Scientist: A site that mixes greasy side chains, charges and polar backbone poses a chemical problem: a binder has to cover the grease without leaving buried polar groups unpaired. Here the site is on a luciferase-like domain-containing protein, and the binder is a nanobody.

The target sequence, possibly a single domain, is: MTTRERARAKANTQQMAQYTELWIVGHPADVAALVHTASRSGLLAYVSPPASMGGDDPRIRRYLRLRAHRTR

The starting nanobody is: EVQLVESGGGLVKPGGSLRLSCAASGFTLSNYQMAWFRQAPGKEREFVSAILIFGLTLYADSVKGRFTISRDNAKNSLYLQMNSLRAEDTAVYYCARSFYVSIRPDESLYQYWGQGTLVTVSS

Predicted complex (target, then binder):
């Protein structure tokens, strides 16, 4: 986890009343499938553009913000 | 404060069953990817199973069909039902939480770990 990711996670803990924040990590097709699943859940509030994992890692990451719970 | 506490380990004969529990505090367990890893003496820690935030479950090939991961949101707990146990299942089993969601069994993606619970499968 990068310093920027750590700082954002800390700040979002203070704002977490309605949201869970996480990163989806993997090869582009795997990430796209999981983002699609998150989108279909009705809980997806935000998804970032893809970013590299850094170094020689071929995986990408996308930041997601999910509502804590979907109620009827 | 995030805490994970495993329990349910013990001595069991080959072919037997055991259920491990992981009690979570400081967060809502169902909002995160949770996993079980294990480490046998003298070996690297290896992936056993994960449950993703949308309920998708993943298993190492060596445990598929024998182990079942599940969670109980009311108790904020993660479980591993282990059936048809074998000597090679002997290990310390760890509960882990990831800040990430991934279908890859990459230990480096998990930030919070419990203390472990020992499972010994022996005649």
């Amino acid at each position: 986890m990068t310093t920027r990711e750590r700082a954002r996670a800390k700040a979002n803990t203070q704002q977490m009343a309605q949201y869970t924040e996480l990163w989806i990590v993997g090869h582009p097709a795997d990430v796209a499938a999981l983002v699609h699943t998150a989108s279909r859940s009705g809980l997806l509030a935000y998804v970032s553009p893809p970013a590299s994992m850094g170094g020689d890692d071929p995986r990408i990451r996308r930041y997601l913000r999910l509502r804590a719970h979907r109620t009827r | 404060e995030v805490q994970l506490v495993e329990s349910g380990g013990g001595l069991v004969k080959p072919g037997g069953s055991l259920r491990l529990s992981c009690a979570a505090s400081g967060f809502t367990l169902s909002n995160y990817q949770m996993a079980w890893f294990r480490q046998a003496p003298g070996k690297e820690r290896e992936f056993v199973s994960a449950i993703l935030i949308f309920g998708l479950t993943l298993y190492a090939d060596s445990v598929k069909g024998r182990f079942t991961i599940s969670r109980d949101n009311a108790k904020n707990s993660l479980y591993l039902q282990m059936n048809s146990l074998r000597a090679e299942d002997t290990a310390v089993y760890y509960c882990a939480r990831s800040f990430y969601v991934s279908i890859r069994p990459d230990e480096s993606l998990y930030q919070y770990w419990g203390q472990g619970t020992l499972v010994t499968v022996s005649s």

Colleague: Numbering runs sequentially along each chain, not by an antibody scheme. Every structure and binding effect here is computed, not measured.

Scientist: The starting nanobody has no reliable placement, so its residues have no contacts to cite. What do Tyr100Phe and Gln111Ile, in its CDR3 loop, do?

Colleague: Computed binding goes down. Both edits remove polar groups, but the placement stays uncertain, so contacts cannot explain it.

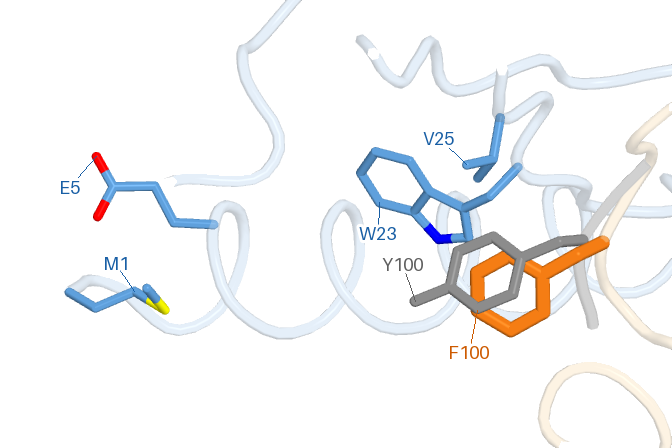
Tyr100Phe near target Trp23 and Val25, with the old side chain gray, the new one orange and target residues blue. Here and below, any dashes link polar atoms that lie close in one sampled model; the text follows the consensus of the predictions, so the two can differ.

Scientist: From the start again, what about Asn31Leu in CDR1, with Tyr100Trp and Leu109Phe in CDR3?

Colleague: That design is inferior by the score. The added hydrophobic bulk brings no settled position on the target.

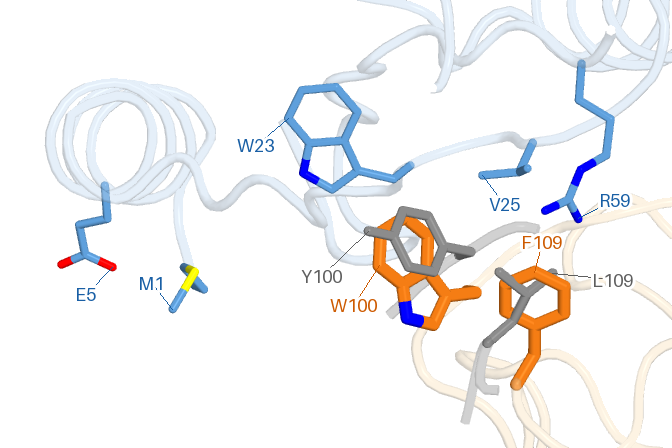
Tyr100Trp and Leu109Phe near target Trp23, Val25 and Arg59.

Scientist: And Tyr100Glu with Ser102Gly, both in CDR3?

Colleague: Computed binding falls, so the start remains the running best. A new charge and a more flexible backbone still leave the interface undefined.

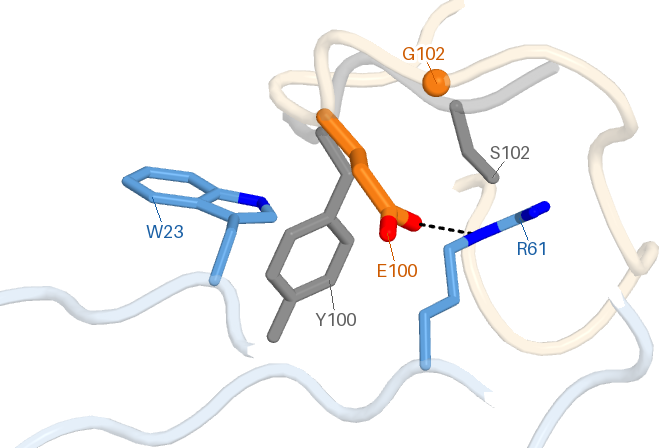
Tyr100Glu and Ser102Gly near target Trp23 and Arg61, with the old binder laid onto the new pose.

Scientist: What about Phe99Asn and Val101Met in the same loop?

Colleague: Computed binding goes up, and both edits enter the running best. An interface now emerges. Met101 rests against target Leu22 and Ile24, and its backbone hydrogen-bonds to those of target Trp23 and Val25, as neighboring strands do in a sheet. Asn99 only grazes target Leu22 and Trp23. Strand pairing probably anchors the loop, though either edit could be what permits it.

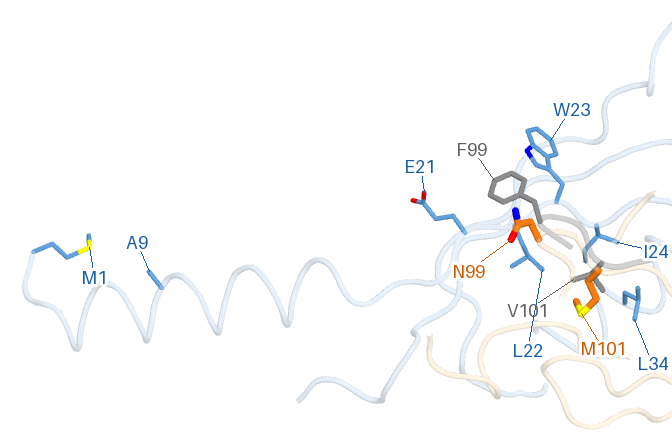
Val101Met and Phe99Asn near target Leu22, Trp23, Ile24 and Leu34.

Scientist: Binder Tyr100 now lies against target Trp23 and Val25, and Ile103 against Asp30 and Leu34 on the target's helix. How do Tyr100Ile and Ile103Tyr fare?

Colleague: The swap is inferior by the score, and the placement becomes uncertain. Perhaps a ring and a branched chain fit different surfaces, but the edits are not separated.

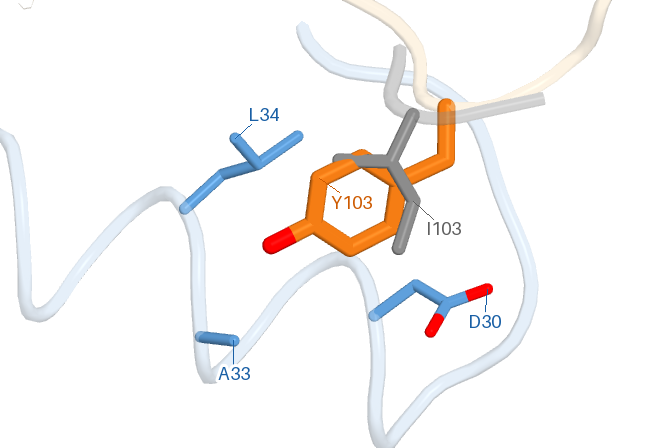
Ile103Tyr beside target Asp30, Ala33 and Leu34.

Scientist: Suppose Tyr100Ile comes with Asp106Glu, where the CDR3 aspartate forms a salt bridge with target Arg59?

Colleague: Computed binding drops, with no dependable pose. Glutamate keeps the charge, so the lost ring is a plausible cause, although the longer acid may also matter.

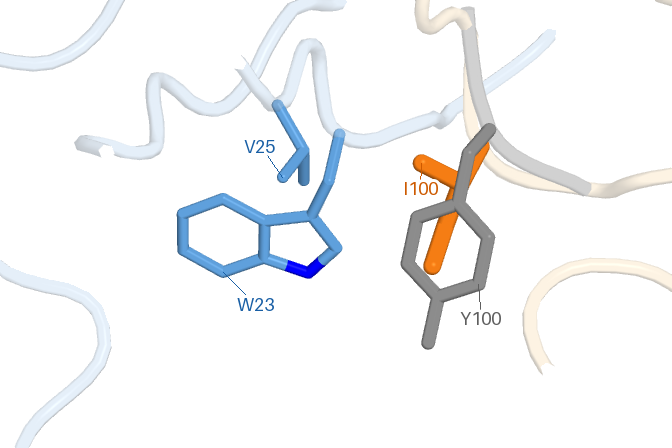
Tyr100Ile beside target Trp23 and Val25.

Scientist: Consider Leu58Arg, Met101Val and Ser102Phe. Leu58 in CDR2 has no consistent contact, Met101 covers target Leu22 and Ile24, and Ser102 hydrogen-bonds to the backbone of target Val25.

Colleague: This design is far superior by the score and becomes the running best. Phe102 lies against target Val25. Val101 keeps the strand pairing and side-chain contacts and also meets target Leu34. Arg58 finds no lasting partner, and binder Ile53 loses contact with target Leu66. Extra hydrophobic burial around the paired strand may outweigh the serine's hydrogen bond, but no single edit can take the credit.

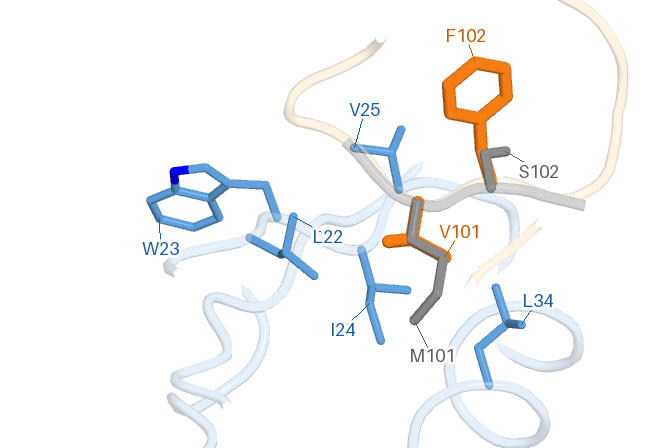
Met101Val and Ser102Phe near target Leu22, Ile24, Val25 and Leu34.

Scientist: In CDR2, Ile53 contacts target Leu22 and Leu56 has no regular partner, while Arg104 in CDR3 forms a salt bridge with target Asp30. What follows from Ile53Pro, Leu56Asn and Arg104Gln?

Colleague: Computed binding goes down sharply, and the pose is no longer trustworthy. Glutamine cannot keep the charge pair and proline may distort CDR2, so either could contribute.

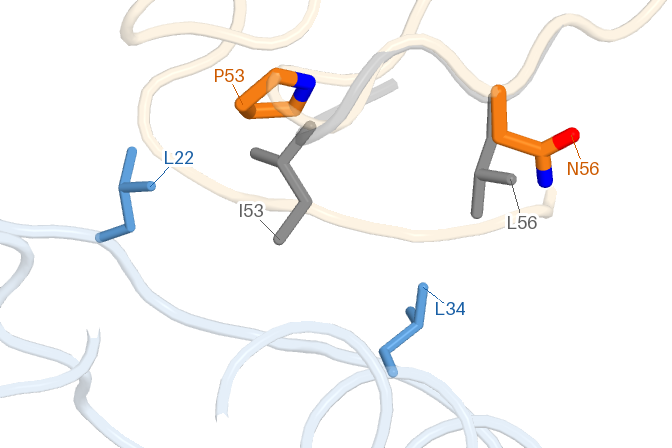
Ile53Pro and Leu56Asn near target Leu22 and Leu34, with the variant laid onto the earlier design's pose.

Scientist: What about Asn99Tyr, Tyr100Phe and Leu109Glu? Asn99 now shares a backbone hydrogen bond with target Trp23, Tyr100 covers target Trp23 and Val25, and Leu109 skims target Val25 and Arg59.

Colleague: By the score, it is far inferior, and no clear placement survives. Bulk at 99 might disturb the strand pairing, and a carboxylate may sit poorly beside the target's valine, even with an arginine nearby.

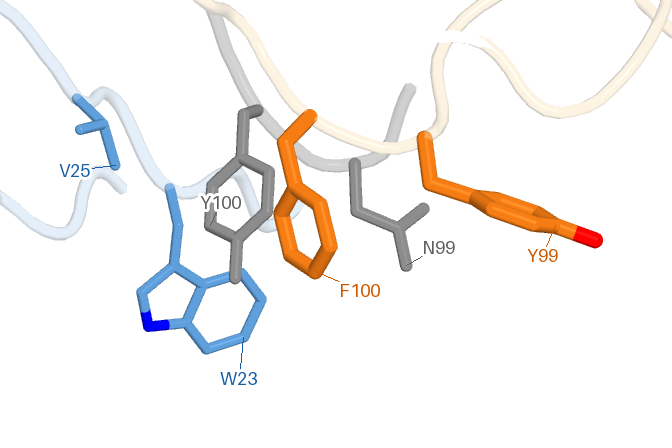
Tyr100Phe and Asn99Tyr near target Trp23 and Val25.

Scientist: Binder Phe102 leans on target Val25, while Pro105 makes no sustained contact. How do Phe102Met and Pro105Leu do?

Colleague: Computed binding falls a long way, leaving the pose in doubt. Losing both a flat ring and proline's backbone restraint may make CDR3 too flexible.

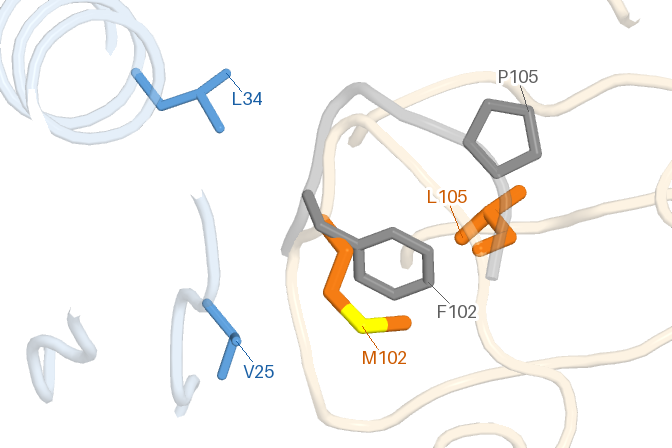
Phe102Met and Pro105Leu with target Val25 and Leu34.

Scientist: Take Gln33Glu, Tyr100Phe and Phe102Ser. Gln33 in CDR1 has no stable contact, and both rings touch the target's strand.

Colleague: That design is much inferior by the score and cannot be placed with confidence. Serine gives up hydrophobic surface, but the new charge or the missing tyrosine hydroxyl could also be responsible.

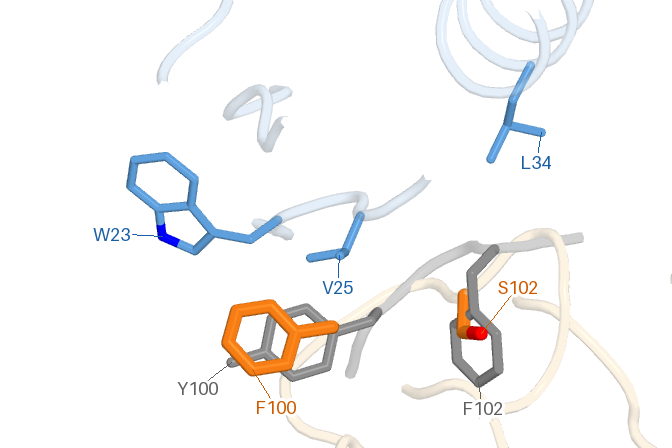
Tyr100Phe and Phe102Ser near target Trp23, Val25 and Leu34.

Scientist: What of Val101Met with Asp106Tyr? Val101 touches target Leu22, Ile24 and Leu34, and Asp106 has its salt bridge to target Arg59.

Colleague: Computed binding rises, making this the running best. Met101 keeps valine's partners and backbone bonds, while Tyr106 lies against target Arg59. Elsewhere, binder Leu52, Arg104 and Leu109 gain packing against target Leu34, His27 and Val25, respectively, as Phe102 loosens from that valine. A ring can lie along an arginine, and broader packing may repay the lost salt bridge, though the two edits' shares are unknown.

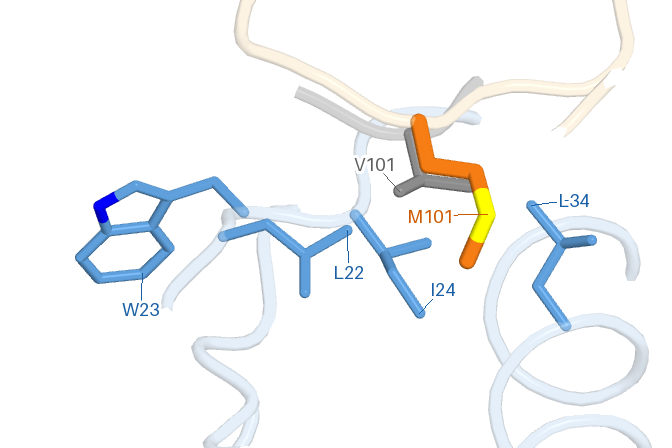
Val101Met among target Leu22, Trp23, Ile24 and Leu34.

Scientist: And Ile53Leu with Met101Val? Ile53 now only brushes target Leu22, while Met101 touches both the target's strand and its helix.

Colleague: Computed binding drops steeply, and the placement is unreliable. The contacts don't explain this, since valine served in an earlier running best. Its fit may depend on its neighbors, or the leucine may be at fault.

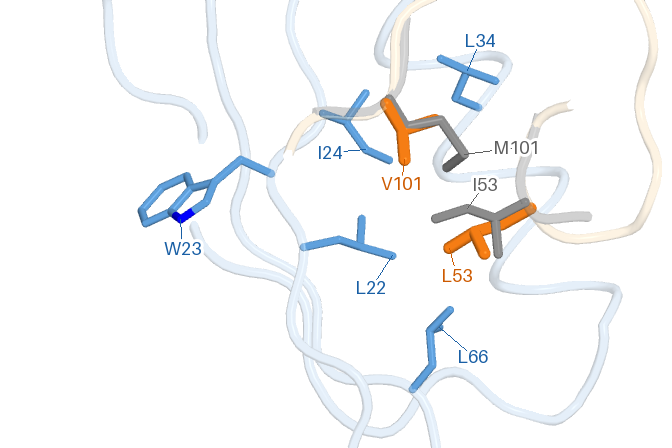
Met101Val and Ile53Leu near target Leu22, Ile24, Leu34 and Leu66.

Scientist: Phe54 in CDR2 covers target Thr37, Ala38, Ser41 and Leu66. Asn99 lightly touches the target's strand, and Tyr106 meets target Arg59. What do Phe54Arg, Asn99Tyr and Tyr106His give?

Colleague: A design far inferior by the score, without a credible pose. Arginine probably suits that uncharged patch less than a phenyl ring does, though the other edits may contribute.

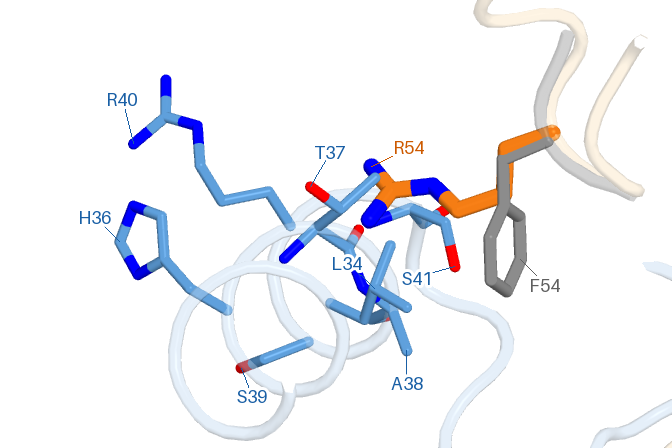
Phe54Arg near target Thr37, Ala38 and Ser41, with the variant laid onto the earlier design's pose.

Scientist: How about Tyr100Phe and Ile103Val? Tyr100 still sits on target Trp23 and Val25, and Ile103 on target Asp30 and Leu34.

Colleague: Computed binding goes down, although both new residues keep those partners. Trimming a hydroxyl and a carbon may loosen the fit, but the contacts show no cause.

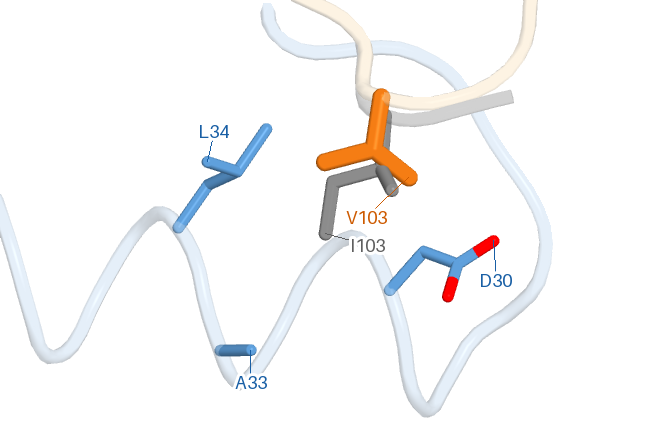
Ile103Val beside target Asp30, Ala33 and Leu34.

Scientist: What about Tyr100Met, Phe102Gly and Tyr106Asp? The tyrosines meet the target's strand and Arg59 as before, and Phe102 just grazes target Val25 and Leu34.

Colleague: Computed binding is far lower. Met100 keeps target Trp23 but loses Val25, while Gly102 retains the glancing contacts. Asp106 restores the salt bridge, and binder Ile53 regains target Leu66. Those gains apparently cannot make up for removing the aromatic rings.

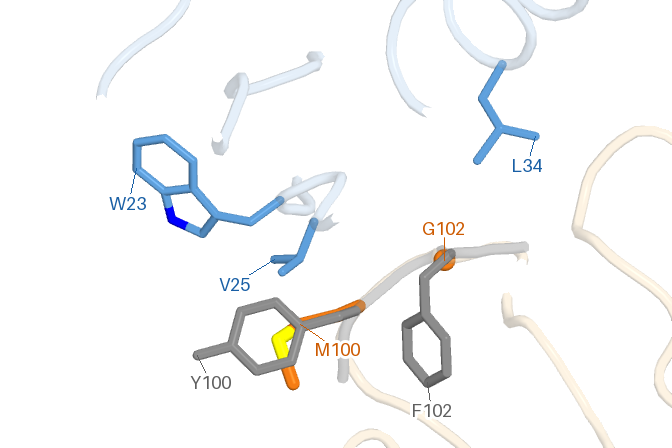
Tyr100Met and Phe102Gly near target Trp23, Val25 and Leu34.

Scientist: And Phe102His at that lightly touching position, with Leu109Ile, where the leucine rests on target Val25?

Colleague: The pair is markedly inferior by the score, and the pose becomes uncertain. A more polar ring, or branching closer to the backbone, may upset the loop's shape.

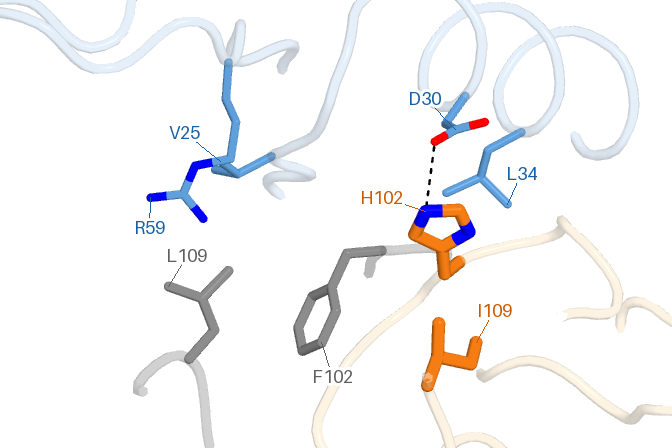
Phe102His and Leu109Ile near target Val25, Asp30, Leu34 and Arg59.

Scientist: Which design is best overall?

Colleague: The one carrying Leu58Arg, Phe99Asn, Val101Met, Ser102Phe and Asp106Tyr. It is far superior to the start by the score, and its interface is predicted with moderate confidence.

Its sequence is: EVQLVESGGGLVKPGGSLRLSCAASGFTLSNYQMAWFRQAPGKEREFVSAILIFGLTRYADSVKGRFTISRDNAKNSLYLQMNSLRAEDTAVYYCARSNYMFIRPYESLYQYWGQGTLVTVSS

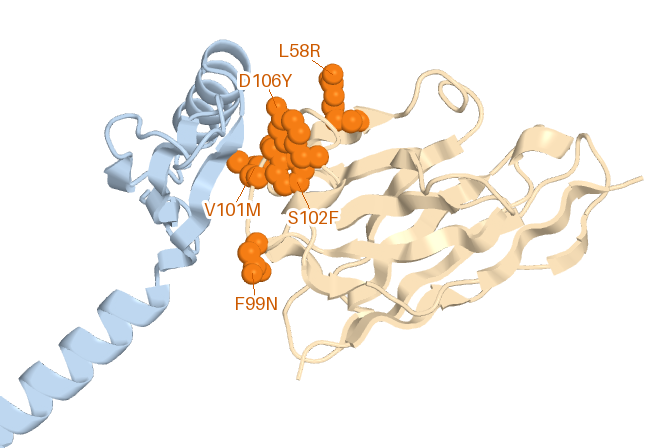
The whole final complex, with the target pale blue, the binder pale orange and side chains that differ from the start as orange spheres.

Scientist: So what does this target want from a binder?

Colleague: The predictions favor a CDR3 that pairs its backbone with target Trp23 and Val25 and surrounds those bonds with hydrophobic side chains. Binder position 101 supplies the pairing and a nonpolar side chain for target Leu22, Ile24 and Leu34. That is methionine in the best design, though valine serves in another context. Binder Tyr100 covers target Trp23 and Val25, with Leu109 also on the valine.

On the target's helix, they favor aliphatic Leu52 and Ile103 against target Leu34, aromatic Phe54 over the patch around target Ala38, and positive Arg104 opposite target Asp30. Target Arg59 does not seem to require an acid, since Tyr106 meets it in the best design.

They disfavor designs that replace binder Tyr100 or Phe102, put tyrosine at 99, or bring charge onto the hydrophobic contacts. These warnings all come from combined edits, so no single cause is established. Even conservative changes, or changes at residues with little contact, can accompany large losses in predicted binding.